# Side-chain replacements in a minibinder for a DUF7000 protein

A tyrosine on a beta strand marks this site on the DUF7000 domain-containing protein from Cyclobacterium. The surrounding strands, loops and helices offer a mixture of nonpolar, polar and positively charged groups.

Target sequence: MESMDGSFSYYQKLIQAGDIARVYKSLIAYMLSLRTYFKINHQEFIVGSFYQGAMDFTYFSLSTKELKAKKLKLVIIFNHQEASFEIWLAGQNKQVQSHYSGLIADREMGAHYRASTHPHSILEWVVLKNPDFNEMDTVTTKMEQSVKVFLKDLSKNGDQ

Starting minibinder, 94 residues: HNYELTEEELQFLVDLAFEDVDEDNPAAREALRRRIAQAFETAKNVGEATGSPAAFRQAFRIGFAEAFQAVSDEYGLFLDIDDSDVERFLARYQ

Modelled complex:
């Protein structure tokens, strides 16, 4: 604890204010509600288990029969460090990751995609940063539309 | 509630996690087996201490997801399981 004395004192003050706990609980509750939204309104999706994390990443996966056959999934993420809602394309292992990273590198996917910033991602879309907590229905709409666009862009024919 | 994880149930959950993983990875399977068993034991302690099957189920969901993340990070995988399979397993602890 000696190397953490100042950090622990700061942590204590922030926790006692109550804002961190309130915001964190609201973000987790929102992510759970978003997962439930996809389960109810998109029964064609294979929805994975919820990972709460420890103020790093909170996420769950969405896949389809087509993506699952390729050992791929989309990951719906709140990135706590960046204050961002993101969608990642991910593979089940390093071989799948490497294979599709190579295929994506040969294609122009769109200006809103960025190169992987994490070992588990192949391609990333930062959908929304610094959410307005009074506008969370807007976040749900944007995430849903972005998932649909992402799935369409992954199709080689673009006819979805 | 009698909170008991049988060897058959544990093996079933591990097999589901690796259903679509082509590579033979016995170390990762064993690590996941161990972490799921630990998650269950932790959840069992919560359920017994609170008298609440709902608290047991929630504690297990959390620990189960953490087990998948930990093994995925350690072995360069990204394991997942259909949520309906987890809920089917948990259904007997109502």
């Amino acid at each position: 604890m000696e190397s953490m004395d100042g950090s622990f004192s700061y942590y204590q003050k922030l926790i006692q204010a109550g804002d961190i706990a309130r915001v964190y609980k609201s973000l987790i509750a929102y992510m759970l509600s978003l997962r439930t939204y996809f389960k109810i309104n998109h029964q064609e999706f294979i929805v994975g288990s919820f990972y709460q994390g420890a103020m790093d990443f909170t996420y769950f996966s969405l896949s389809t029969k087509e993506l699952k056959a390729k050992k791929l999934k989309l990951v719906i993420i709140f990135n706590h460090q960046e204050a961002s809602f993101e969608i990642w394309l991910a593979g089940q292992n390093k071989q799948v990751q490497s294979h599709y990273s190579g295929l994506i590198a040969d294609r122009e996917m769109g200006a809103h995609y960025r190169a992987s910033t994490h070992p588990h991602s192949i391609l990333e879309w930062v959908v929304l940063k610094n959410p307005d907590f009074n506008e969370m229905d807007t976040v749900t709409t944007k995430m849903e539309q972005s998932v649909k666009v992402f799935l369409k862009d992954l199709s080689k024919n673009g006819d979805q | 509630h009698n909170y008991e994880l049988t060897e058959e149930e544990l093996q079933f959950l591990v097999d589901l996690a690796f259903e679509d993983v082509d590579e033979d990875n016995p170390a990762a399977r064993e690590a996941l087996r161990r972490r799921i068993a630990q998650a269950f034991e932790t959840a069992k302690n919560v359920g017994e201490a609170t008298g609440s099957p709902a608290a047991f189920r929630q504690a297990f969901r959390i620990g189960f997801a953490e087990a998948f993340q930990a093994v995925s990070d350690e072995y360069g995988l990204f394991l997942d399981i259909d949520d309906s399979d987890v809920e089917r397993f948990l259904a007997r602890y109502q």

All structures and binding effects described here are predicted by computation, and none is measured in a laboratory. Each round makes replacements in the binder and compares the result with the template, the best design so far.

## Round 1: phenylalanine 64 to leucine, phenylalanine 78 to aspartate

Problem: What follows from replacing aromatic rings in helix 3 and the loop after it?

Solution: The variant ranks far lower, and the template stays. Binder Phe64 has no steady target contact, but Phe78 rests against target Tyr59, Lys73, Val75, Ala90 and Gln92. The variant cannot be placed reliably. A charge in this partly nonpolar pocket is a likely cause, though Leu64 may also disturb the binder's fold.

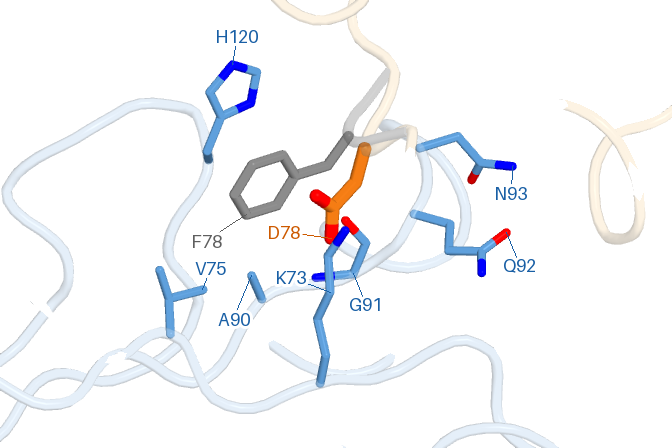
Phenylalanine 78 to aspartate, overlaid on the template's pose near target Lys73, Val75 and Ala90, with the old side chain gray, the new one orange and target residues blue. Only one of the repeated predictions is pictured each time, with dashes for its possible hydrogen bonds; the discussion ignores those that don't recur across predictions.

## Round 2: threonine 50 to serine

Problem: Does removing a methyl group in helix 2 matter?

Solution: Predicted binding is essentially unchanged, so the template stays. Neither side chain makes lasting contact with the target, which probably explains the indifference.

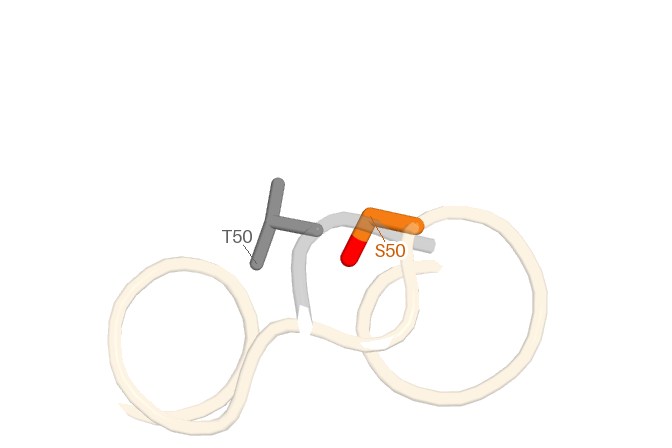
Threonine 50 to serine, with no target residue near enough to draw.

## Round 3: phenylalanine 78 to tyrosine

Problem: How does this loop ring fare with a hydroxyl added?

Solution: It is predicted to bind more weakly, and Phe78 stays. The original ring fits against target Val75, Ala90 and their neighbors, whereas the tyrosine variant has no dependable bound arrangement. The pocket may lack room or a hydrogen-bond partner for the hydroxyl.

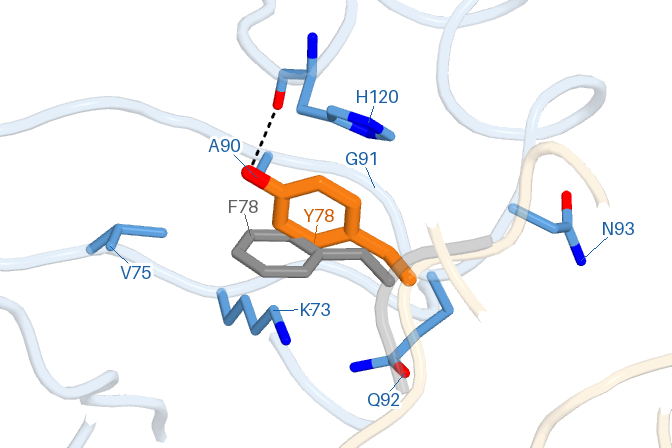
Phenylalanine 78 to tyrosine near target Val75, Ala90 and Gln92.

## Round 4: glutamine 69 to histidine

Problem: What happens when an amide in helix 3 becomes a ring?

Solution: The design is predicted to bind far more tightly, and His69 enters the template. Gln69 lies against target Tyr51 and hydrogen-bonds to target Tyr59. Histidine keeps these interactions and also packs against Tyr59. Its flat, polar ring seems well suited to tyrosines, offering aromatic surface without giving up the hydrogen bond.

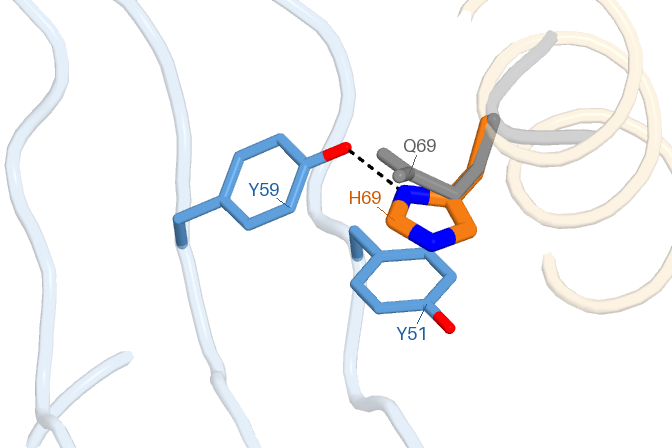
Glutamine 69 to histidine beside target Tyr51 and Tyr59.

## Round 5: aspartate 20 to glycine, aspartate 83 to glutamate

Problem: What if a loop acid is removed and a helix 4 acid lengthened?

Solution: The pair ranks lower and is set aside. Binder Asp20 forms a salt bridge with target Lys68 and backbone hydrogen bonds to Lys71 and Gln92, while glycine only grazes Lys71 and Gln92. Glu83 preserves Asp83's salt bridges to target Arg35 and Lys39. The lost contacts point toward position 20, but neither replacement is tested alone.

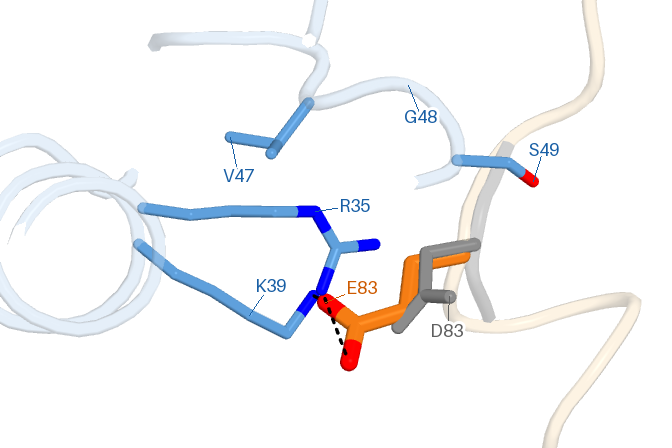
Aspartate 83 to glutamate near target Arg35, Lys39 and Val47.

## Round 6: aspartate 20 to arginine, isoleucine 81 to threonine

Problem: How do a charge reversal and a smaller, polar side chain play out in the loops?

Solution: Modelled binding is weaker, and the template stands. Arg20 loses the salt bridge to target Lys68, while Thr81 turns a faint contact with target Ser49 into backbone hydrogen bonding. Placing a positive charge near lysine plausibly costs more than that bonding returns.

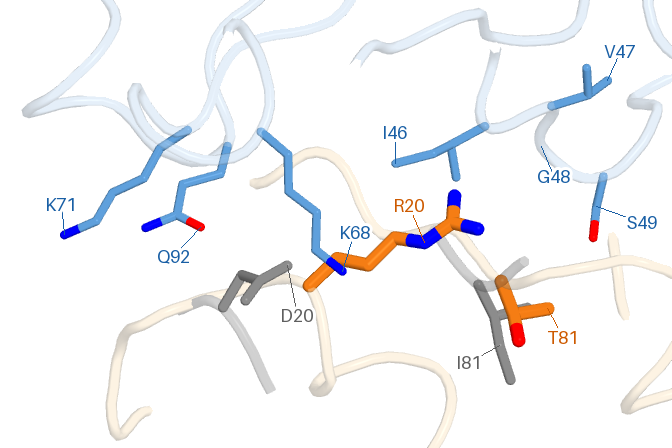
Aspartate 20 to arginine and isoleucine 81 to threonine near target Ser49, Lys68 and Lys71.

## Round 7: glutamate 66 to valine

Problem: Does a nonpolar side chain here in helix 3 change the ranking?

Solution: The ranking hardly moves, and Glu66 stays. Both side chains only brush target Tyr51, suggesting a peripheral position. Binder Asp82 gains packing against target Ile46, without evident benefit.

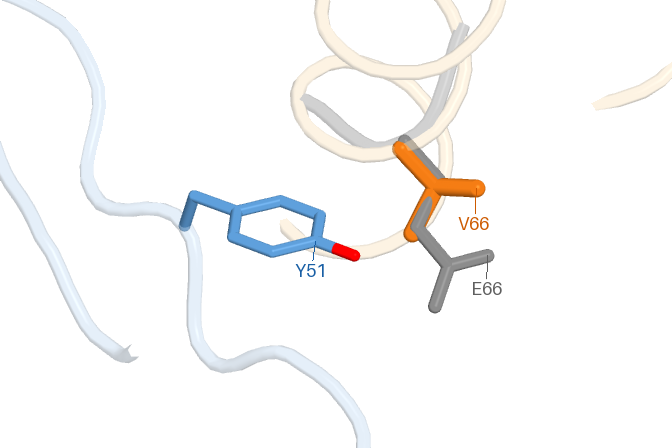
Glutamate 66 to valine beside target Tyr51.

## Round 8: aspartate 20 to glutamine

Problem: What does a neutral amide do in place of this loop acid?

Solution: It ranks about level with the template, which is retained. Gln20 still leans on target Lys68 but loses the salt bridge and backbone hydrogen bonds. Binder Asp82 now pairs with Lys68 and touches target Ile46, which may compensate. A negative charge at position 20 therefore appears dispensable.

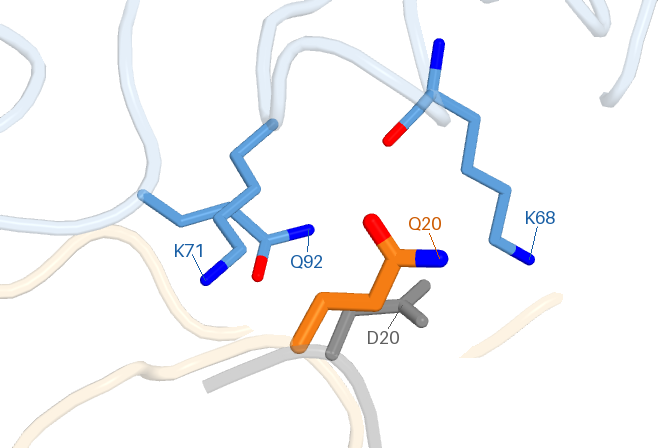
Aspartate 20 to glutamine near target Lys68, Lys71 and Gln92.

## Round 9: aspartate 73 to asparagine

Problem: What if this helix 3 residue keeps its shape but loses its charge?

Solution: Expected binding is much the same, so the template stays. The aspartate's hydrogen bond to target His120 fades to a light touch, while binder His69 gains a hydrogen bond to target Tyr51. These changes may cancel.

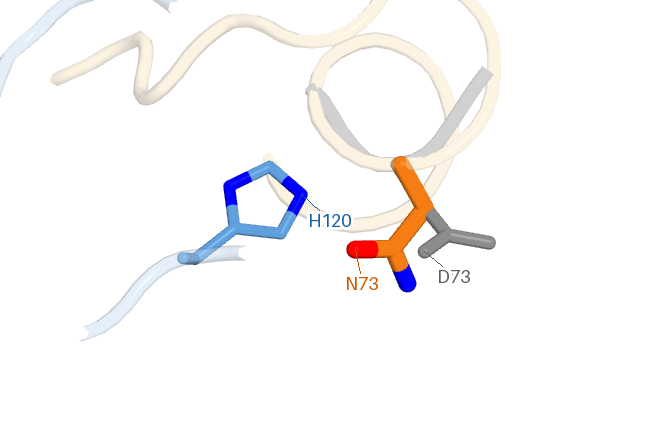
Aspartate 73 to asparagine beside target His120.

## Round 10: aspartate 20 to glycine, histidine 69 to glutamine

Problem: How does a loop glycine combine with the original amide in helix 3?

Solution: The combination is predicted to bind more weakly and is dropped. Gly20 keeps a backbone hydrogen bond to target Lys71 but leaves Lys68, and Gln69 loses the packing against target Tyr59. Round 4 suggests that giving up histidine contributes. A new salt bridge from binder Asp82 to target Lys68 apparently cannot cover the losses.

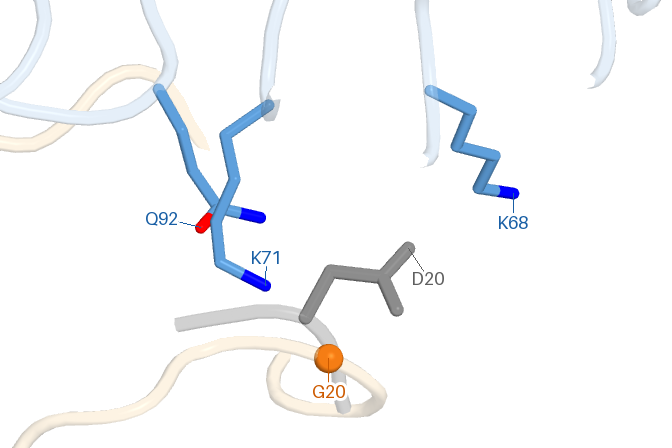
Aspartate 20 to glycine near target Lys68, Lys71 and Gln92.

## Round 11: aspartate 73 to glutamate, aspartate 82 to proline

Problem: What comes of a longer acid in helix 3 and a proline just before helix 4?

Solution: This design ranks higher, and both replacements join the template. Pro82 settles against target Ile46, which Asp82 scarcely reaches. Glu73 trades a hydrogen bond to target His120 for glancing contact with His118 and His120, and binder Asp80 loses its salt bridge to target Lys73. Proline's nonpolar ring may suit isoleucine and stiffen the loop, but its share of the gain is not isolated.

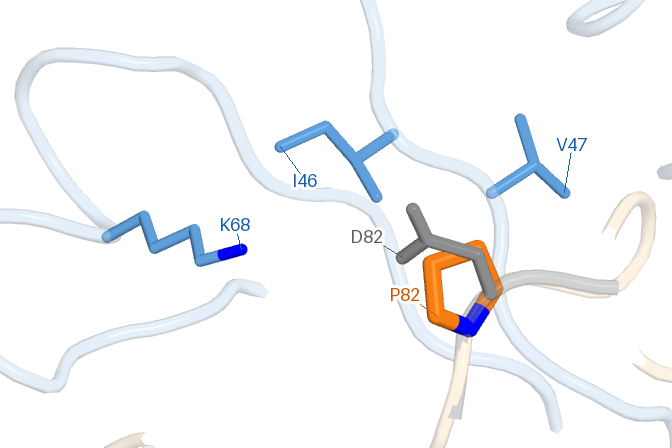
Aspartate 82 to proline near target Ile46, Val47 and Lys68.

## Round 12: valine 21 to leucine, aspartate 83 to glutamine

Problem: What results from enlarging a loop residue and neutralizing an acid in helix 4?

Solution: Predicted binding is far weaker, and neither replacement is kept. Leu21 lies against target Gln92, as valine does. Gln83, however, loses the salt bridges to target Arg35 and Lys39 and the backbone hydrogen bond with Val47. Binder Asp80 also lets go of target Ser49 and Ser61. The acid probably anchors this whole stretch, although leucine could contribute to the drop.

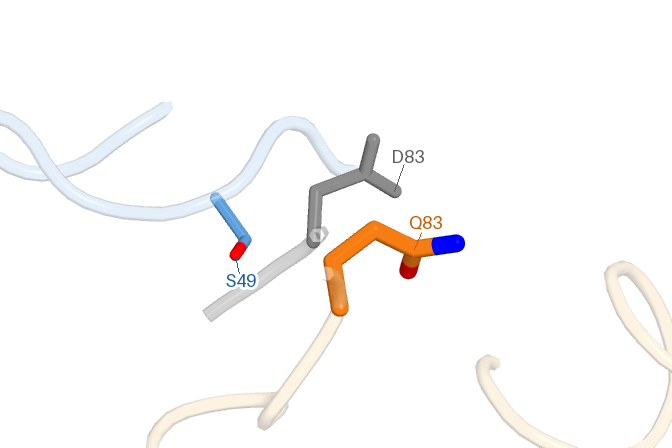
Aspartate 83 to glutamine near target Ser49, with the old binder overlaid on the new pose.

## Round 13: glutamate 23 to glutamine, glutamate 73 to histidine

Problem: How does the binder respond to replacing acids in a loop and in helix 3?

Solution: It ranks lower, leaving the template in place. Gln23 loses a marginal contact with target Asn93, and His73 skims target His120 but no longer His118. Elsewhere, binder Asp20 stops packing against target Lys68, and binder Asp80 loses its bond to the backbone of target Ser49. Less negative charge may suit this lysine-rich site poorly, but the direct contacts explain little.

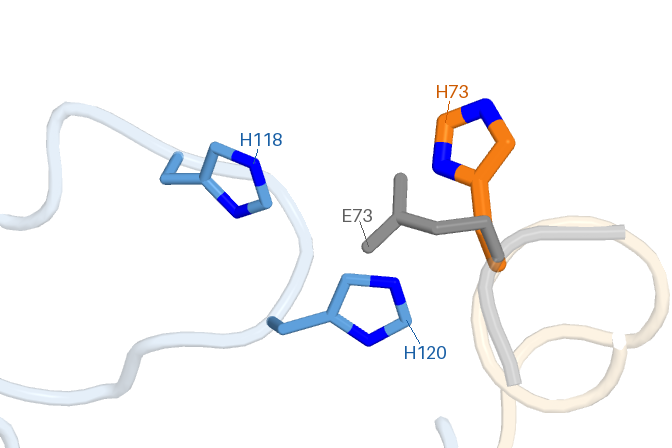
Glutamate 73 to histidine near target His118 and His120.

## Round 14: aspartate 80 to serine

Problem: What is the effect of exchanging this loop carboxylate for a hydroxyl?

Solution: The variant is predicted to bind more weakly, so Asp80 stays. Aspartate sits against target Gly48 and hydrogen-bonds to Ser61 and the Ser49 backbone. Serine instead bonds only to target Lys73, presumably because its short side chain cannot span the same partners.

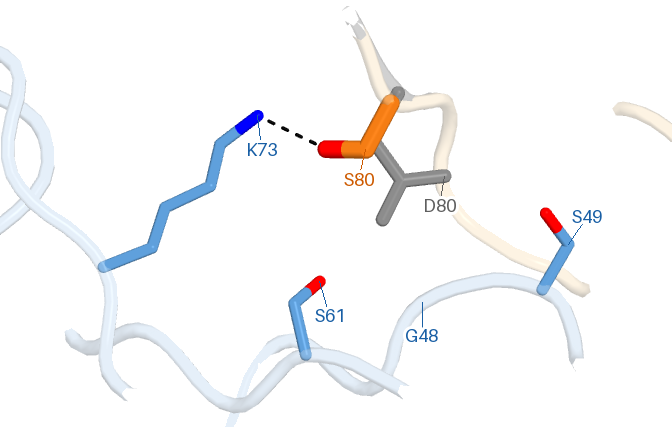
Aspartate 80 to serine among target Gly48, Ser49, Ser61 and Lys73.

## Round 15: glutamate 66 to glutamine

Problem: Does turning this helix 3 acid into an amide matter?

Solution: No real change in binding is predicted, and the template stays. Glutamine, like glutamate and valine, only skirts target Tyr51. Binder Asp80 regains its salt bridge to target Lys73 without lifting the rank.

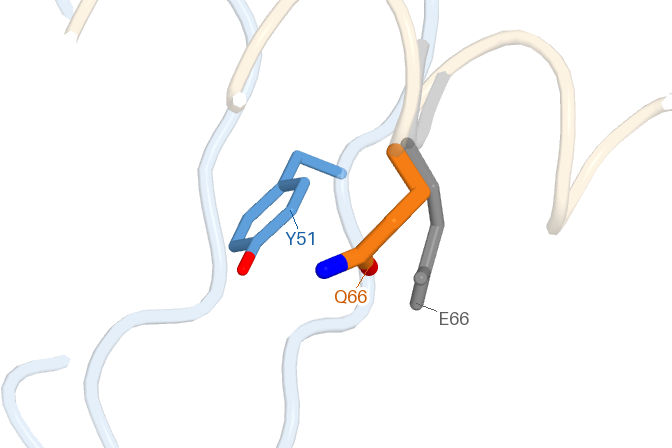
Glutamate 66 to glutamine beside target Tyr51.

## Round 16: valine 21 to isoleucine

Problem: What does an extra carbon do at this loop position?

Solution: Tighter binding is predicted, and Ile21 is carried forward. It keeps valine's packing against target Gln92 and adds a backbone hydrogen bond to it. Binder Asp20 and Asp80 gain salt bridges to target Lys71 and Lys73, respectively, and binder Ser72 gains a backbone hydrogen bond to target His120. Isoleucine branches near the backbone like valine, so it may preserve the loop's shape while refining the fit.

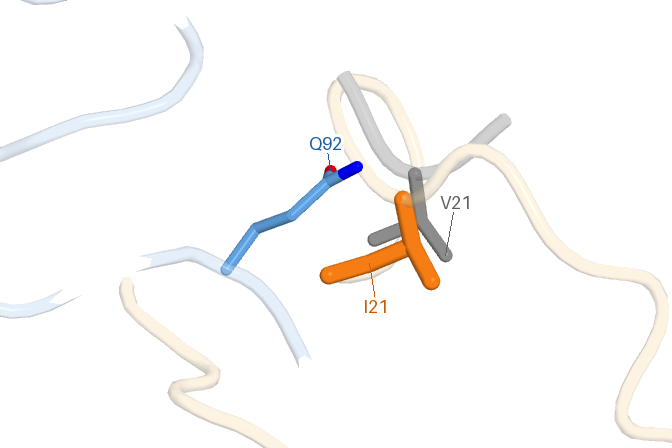
Valine 21 to isoleucine beside target Gln92.

## Round 17: alanine 65 to glycine

Problem: What happens when helix 3 gives up a methyl group?

Solution: The variant ranks higher and becomes the template. Ala65 presses against target Tyr51, whereas glycine only lightly meets Phe50 and Tyr51. Binder Ile62 now packs against target Gln52, and binder Ile81 gains a backbone hydrogen bond to target Ser49 as Asp80 loses its bond there. Glycine usually destabilizes helices, but here the freed space may let neighboring residues settle closer.

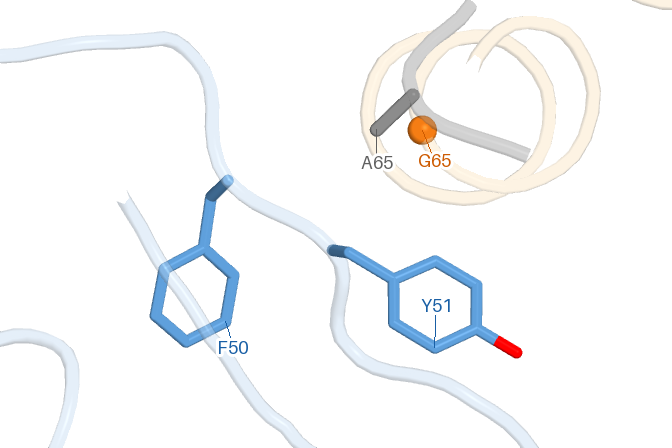
Alanine 65 to glycine near target Phe50 and Tyr51.

## The resulting design

The best design ranks far higher than the start and carries Ile21, Gly65, His69, Glu73 and Pro82.

Final sequence: HNYELTEEELQFLVDLAFEDIDEDNPAAREALRRRIAQAFETAKNVGEATGSPAAFRQAFRIGFGEAFHAVSEEYGLFLDIPDSDVERFLARYQ

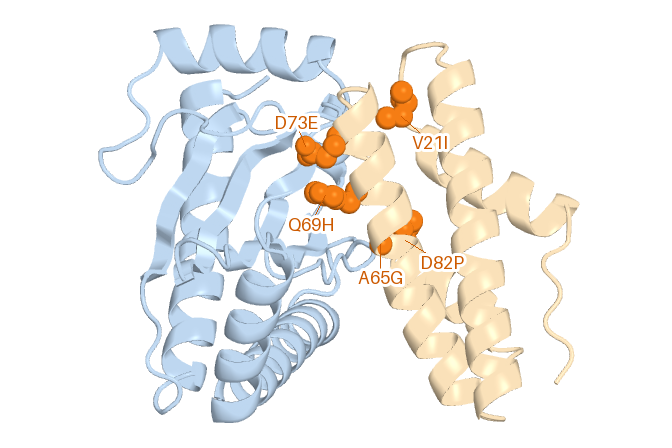
The final complex, with the target pale blue, the binder pale orange and side chains that differ from the start as orange spheres.

## What this target wants from a binder

The predictions favor an aromatic center: binder Phe78 in the pocket around target Tyr59, Val75 and Ala90, and binder His69 against target Tyr51 and Tyr59. Around it they favor acids, with Asp80 facing target Ser61 and Lys73, and Asp83 facing target Arg35 and Lys39. At binder position 20, either aspartate or glutamine can lie against target Lys68.

The modelled fit also benefits from Ile21 against target Gln92, from Gly65 beside target Tyr51, and from Pro82 on target Ile46, tested only together with Glu73. Binder positions 50 and 66 tolerate the replacements tried.

The predictions argue directly against tyrosine at binder position 78, serine at 80 and glutamine at 69. With less certainty, because the replacements come in pairs, they also disfavor aspartate at 78, glycine or arginine at 20, glutamine at 83, and removing the acids at 23 and 73 together.